Q: The target is cytochrome c from Wohlfahrtiimonas: MKKLALLAALSVATMSAGFAQDLEQAKKVRQSMFQVAAWEMGTLAGMAKGEIPFDAAKAEKAAKVMNAMAISLDEVFIPGSYAGSKVRSEINTKPELFQKDAANFVKESEAMITAASSEATLKAQLGKLGSTCKSCHDSFRAD

The starting minibinder is: DNEDENESLKDFLASLPDFAEKSKGKSLKEIGKGMAKLVGDNAKHAIAMLKNAPKLFPELSDDEMDELQELFLEAYQAQ

This is the structural model for those sequences.
Amino acid sequence: MKKLALLAALSVATMSAGFAQDLEQAKKVRQSMFQVAAWEMGTLAGMAKGEIPFDAAKAEKAAKVMNAMAISLDEVFIPGSYAGSKVRSEINTKPELFQKDAANFVKESEAMITAASSEATLKAQLGKLGSTCKSCHDSFRAD
Amino acid sequence: DNEDENESLKDFLASLPDFAEKSKGKSLKEIGKGMAKLVGDNAKHAIAMLKNAPKLFPELSDDEMDELQELFLEAYQAQ
Repeated sequence: MKKLALLAALSVATMSAGFAQDLEQAKKVRQSMFQVAAWEMGTLAGMAKGEIPFDAAKAEKAAKVMNAMAISLDEVFIPGSYAGSKVRSEINTKPELFQKDAANFVKESEAMITAASSEATLKAQLGKLGSTCKSCHDSFRAD
Repeated sequence: DNEDENESLKDFLASLPDFAEKSKGKSLKEIGKGMAKLVGDNAKHAIAMLKNAPKLFPELSDDEMDELQELFLEAYQAQ
């Protein structure tokens, strides 16, 4: 019984290893994209707080990366890749809310591209962009 | 949208295996700078590079991959 269960588990694990590796890479890519978001938000927030010098070209580049990530967002939320992650089950049961939060993130990250041209507009738009991050996190990210 | 952007991304993705082969033996700093140069100003290509980096360099530990991605983003921001 134990030896047969172990062999069956190994067979399932072997067949699942390729599928689990694909899902594991999808999870790593999603986590890497959120590290990118944290890096770019840190750049924009640092400029807004005066912790780093304002630089319109660098702010614009950060905003463009955020916007490109936002547009690709659905590609990194792959069903079946959520186990062991902080993604909440509501992502499966509230697809319209997820799509709305994703669309708002696209909208406000795109608006940051223009707002990055001056420190004052960057500060104002950072609040709006940050609110889109919070809205999605409140609904779909576990604590 | 767009058909033109999709073709540009497809060509960029097709260049990645050759880039990875030519990166063998280089330091993470050199690889990160090369990634930034290959990406140029294109933010969509920057995201695609991050998405593909684990498959391009499967020999790197998780810590080495994190360092590579940080070096890449630093170089990308600087150019």

A: The structures are modeled, so every effect on binding is a prediction rather than a measurement.

Q: What does Q77T do in the binder's fourth helix?

A: Q77 hydrogen-bonds to target E40. With threonine, predicted affinity decreases, so the start remains the working design. No reliable pose emerges; threonine may be too short to reach E40.

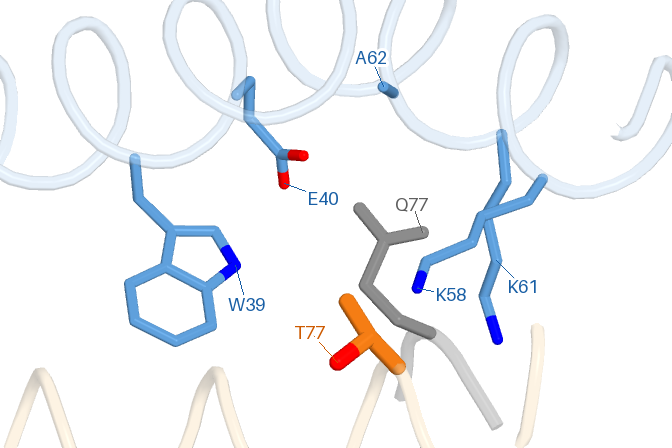
Q77T near target W39, E40 and K61, with the old side chain gray, the new one orange and target residues blue. Only one of the repeated predictions is pictured each time, with dashes for its possible hydrogen bonds; the text goes by what most predictions agree on, which may be fewer bonds.

Q: And E74D, on the same helix?

A: E74 only grazes target W39. The variant underperforms in silico and is dropped. Its placement is uncertain, and so slight a contact offers little explanation.

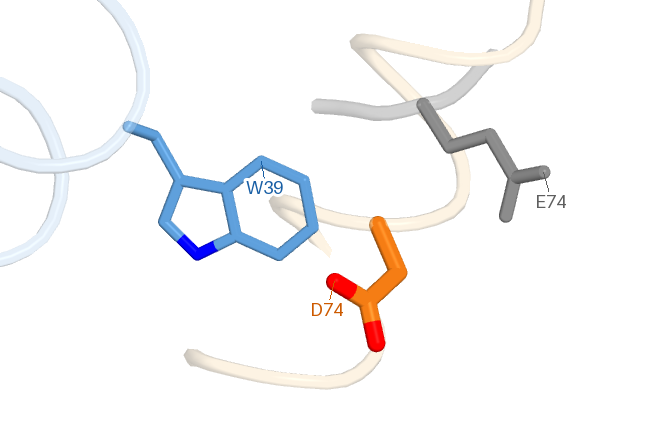
E74D beside target W39.

Q: How does Q77M fare?

A: This replaces the glutamine bonded to target E40, and predicted binding is reduced. The pose is unresolved, but methionine's inability to donate that hydrogen bond is a plausible cause. Q77 stays.

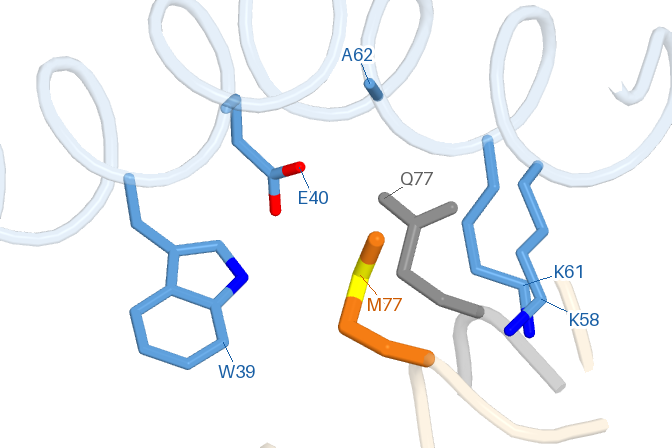
Q77M near target W39, E40 and K61.

Q: What about F19L, in the first helix?

A: F19 has no consistent target contact. The variant is expected to be a weaker binder and is set aside. It has no dependable pose; a smaller side chain might disturb the binder's own packing.

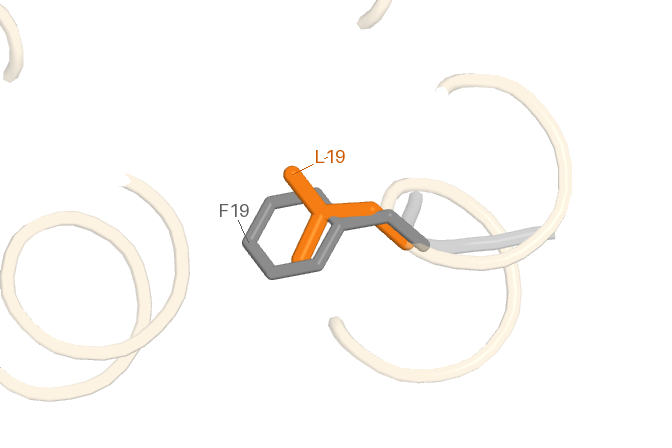
F19L, with no target residue close enough to show.

Q: And A43V, in the third helix?

A: A43 rests against target K64 and V65. Predicted affinity decreases, so alanine stays. The complex cannot be placed with confidence, perhaps because branched valine crowds a snug site.

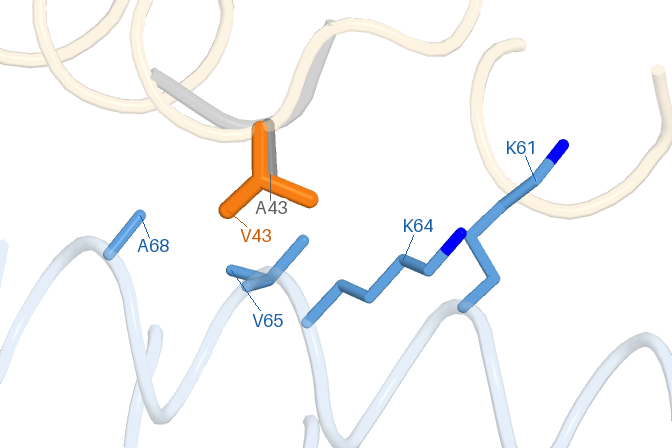
A43V laid onto the earlier pose, near target K64, V65 and A68.

Q: What happens with Q77H?

A: The starting point is again glutamine's hydrogen bond to target E40. Predicted binding is greatly improved, and this becomes the working design. Histidine keeps the bond and also presses against target W39, E40 and K61, although binder L50 loses contact with target V36. Its ring probably supplies a flat packing surface and a polar nitrogen together.

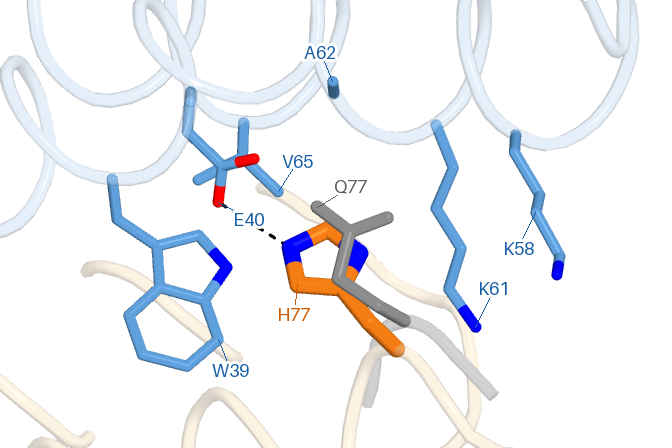
Q77H among target W39, E40 and K61.

Q: With H77 in place, what does K55V do?

A: K55, in the third helix, lies against target Q25. Valine underperforms in silico and is not kept. It hardly reaches Q25, suggesting that lysine's length is useful.

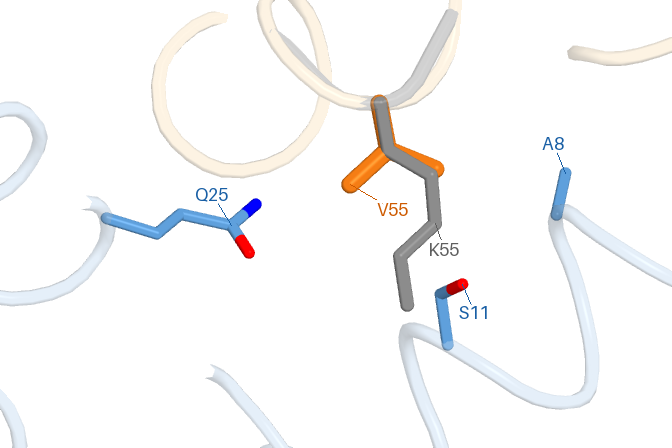
K55V near target A8, S11 and Q25, with the old binder laid onto the new pose.

Q: And M65Q, in the fourth helix?

A: M65 makes no lasting target contact. Predicted binding is essentially unchanged, so methionine stays. Glutamine makes none either, which may explain the tolerance, though binder L73 loses contact with target V36.

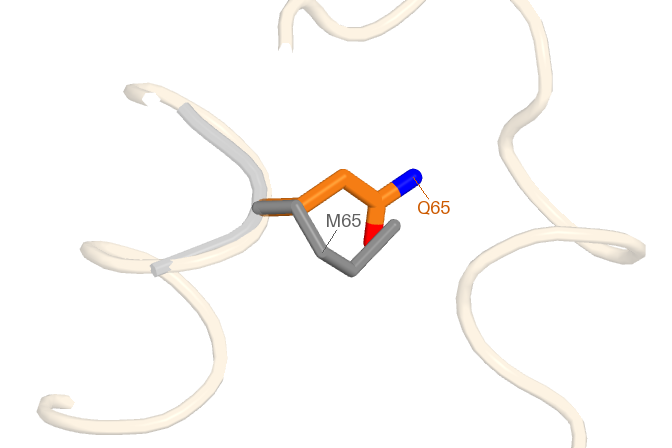
M65Q, with no target residue close enough to show.

Q: What about Q69N, a turn further along?

A: Q69 touches target S32 and hydrogen-bonds to it. Predicted affinity increases, making Q77H+Q69N the working design. Asparagine bonds to both S32 and Q35 of the target, so the shorter side chain appears to position its amide between two polar partners.

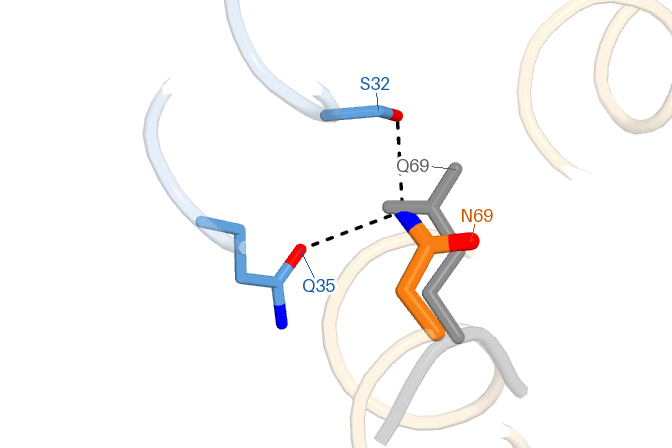
Q69N beside target S32 and Q35.

Q: How does I47F compare?

A: I47, in the third helix, sits on a hydrophobic patch formed by target M33, A68 and M69. The variant is expected to be a much weaker binder and is discarded. Phenylalanine keeps those contacts and adds target S72, while binder L50 shifts from target M33 to V36. The bulky ring may strain the fit despite touching more.

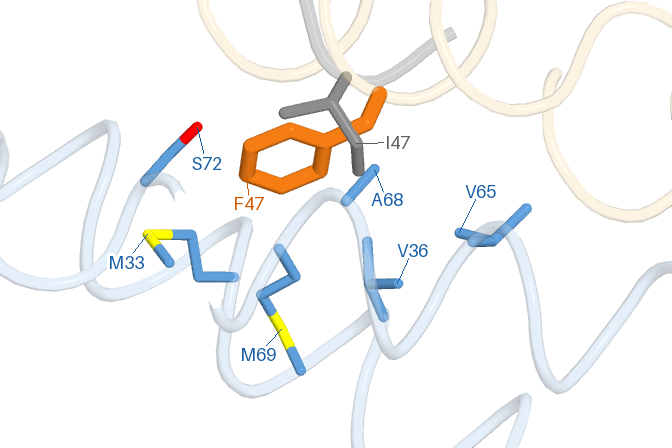
I47F among target M33, A68, M69 and S72.

Q: And Y76F, in the fourth helix?

A: Y76 leans on target K61 and V65, with a backbone hydrogen bond to K61. Predicted affinity holds about level, and tyrosine stays. Phenylalanine preserves these contacts, so the hydroxyl seems dispensable, although binder D41 loses its salt bridge to target K61.

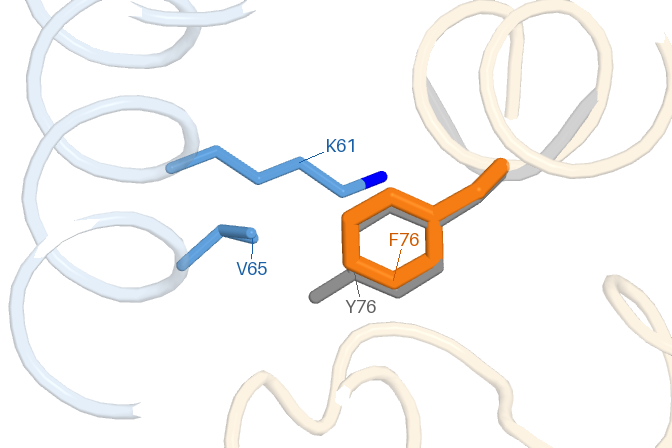
Y76F beside target K61 and V65.

Q: What does H77F do?

A: H77 contacts target W39, E40 and K61 and hydrogen-bonds to E40. Predicted affinity decreases sharply, so histidine remains. Phenylalanine keeps the packing and adds target A62 and V65, but the hydrogen bond disappears, as does binder D41's salt bridge. Covering a carboxylate without a polar partner is probably costly.

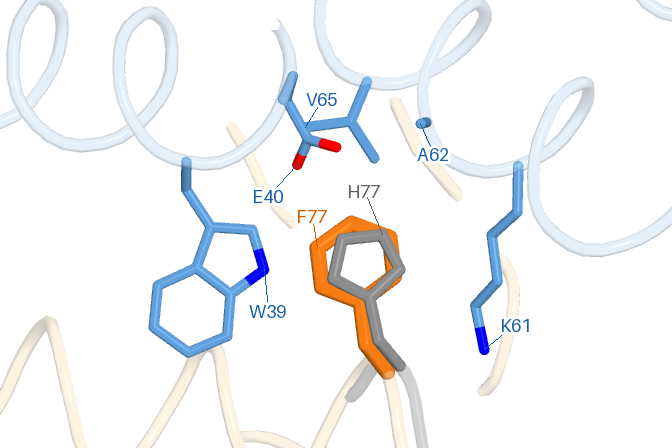
H77F among target W39, E40, K61, A62 and V65.

Q: And H77L?

A: This replaces the same ring bonded to target E40. The variant underperforms by a wide margin in silico and is dropped. Leucine touches target E40, K58, K61 and A62, but likely suffers from lacking both the hydrogen bond and the W39 contact.

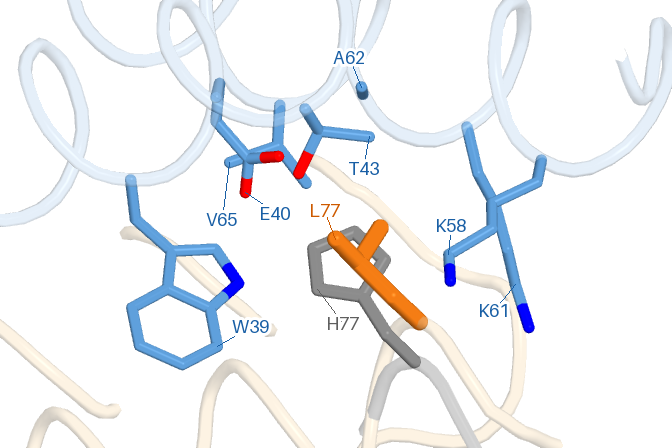
H77L near target W39, E40, K58, K61 and A62.

Q: What comes of E70Q?

A: E70, in the fourth helix, just brushes target Q35 and W39. Predicted binding is about the same, and glutamate stays. Glutamine settles against W39, but neither that contact nor the lost charge seems to matter much.

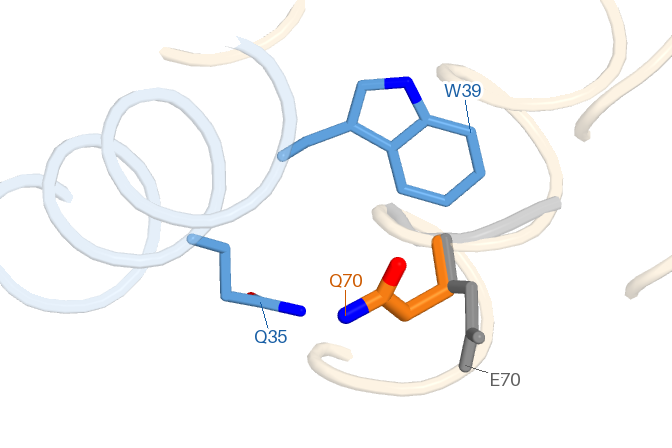
E70Q beside target Q35 and W39.

Q: How does E74D fare on the present working design?

A: E74 now rests against target W39. Predicted affinity barely moves, and the replacement is not adopted. Aspartate keeps the contact. The same change hurt in the earlier round, so the interface with H77 and N69 may be more tolerant.

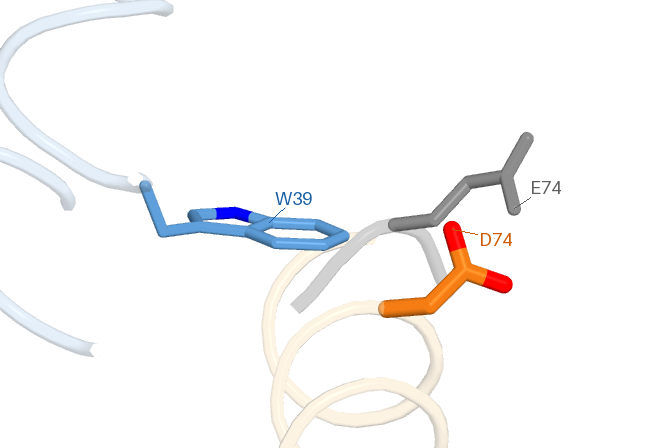
E74D next to target W39.

Q: What about H77K?

A: Histidine lies against target W39 and K61 while bonding to E40. With lysine, predicted binding is greatly reduced, so H77 stays. No trustworthy pose emerges. Lysine could in principle pair with E40, but a flexible charged chain apparently cannot substitute for the ring, and target K61 might repel it.

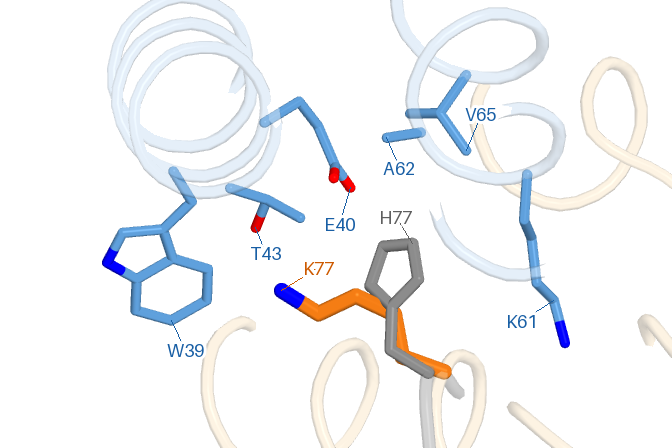
H77K near target W39, E40 and K61.

Q: And K51R, in the third helix?

A: K51 forms a salt bridge with target E75, touches V29 and makes a backbone hydrogen bond to Q25. The two designs perform similarly in silico, and lysine stays. Arginine loses the Q25 bond but keeps the bridge and lies against V29 and E75, suggesting that either long, positive side chain serves.

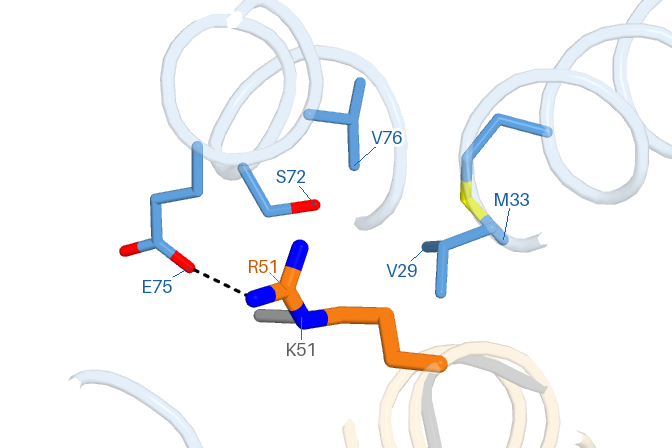
K51R near target V29 and E75, with the old binder laid onto the new pose.

Q: What does L73I do?

A: L73, in the fourth helix, covers target V36 and W39. Predicted binding is effectively unchanged, so leucine remains. Isoleucine keeps both contacts, probably because it is similar in size and hydrophobicity. Binder L50 shifts from target M33 to V36 here too, so that shift alone is unlikely to explain the I47F result.

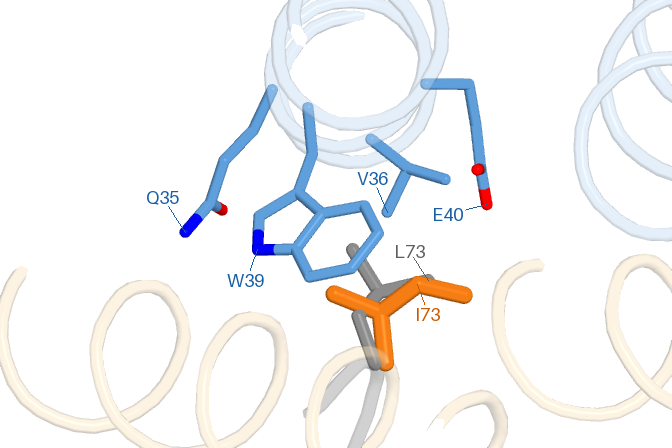
L73I beside target V36 and W39.

Q: Which design is best overall?

A: Q77H+Q69N is expected to be a much stronger binder than the start, and its interface is confidently modeled. Its sequence is: DNEDENESLKDFLASLPDFAEKSKGKSLKEIGKGMAKLVGDNAKHAIAMLKNAPKLFPELSDDEMDELNELFLEAYHAQ

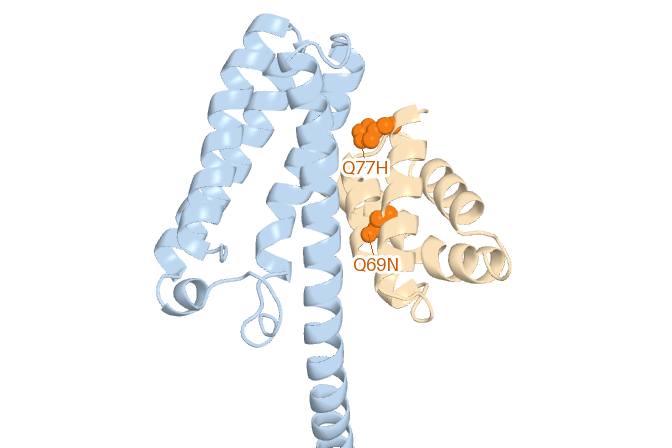
The final complex, with the target pale blue, the binder pale orange and the side chains from Q77H+Q69N as orange spheres.

Q: What does this target want from a binder?

A: The predictions favor well-placed polar groups around a hydrophobic center, presented by the binder's third and fourth helices. The clearest preference is histidine at binder position 77, combining packing near target W39 and K61 with a hydrogen bond to E40. Glutamine offers the bond and phenylalanine the packing, but neither matches it. At binder position 69, asparagine's short amide is favored, linking target S32 and Q35.

For the nonpolar contacts, the models support small A43 against target K64 and V65, I47 on target M33, A68 and M69, leucine or isoleucine at 73 on target V36 and W39, and tyrosine or phenylalanine at 76 on target K61 and V65. Lysine or arginine at binder position 51 suits target E75.

In the binder, the predictions argue against extra bulk at 43 or 47, valine at 55, leucine at 19, and threonine, lysine or nonpolar side chains at 77. Additional contacts do not by themselves raise predicted affinity: the shape has to fit, and a covered target charge appears to need a polar partner.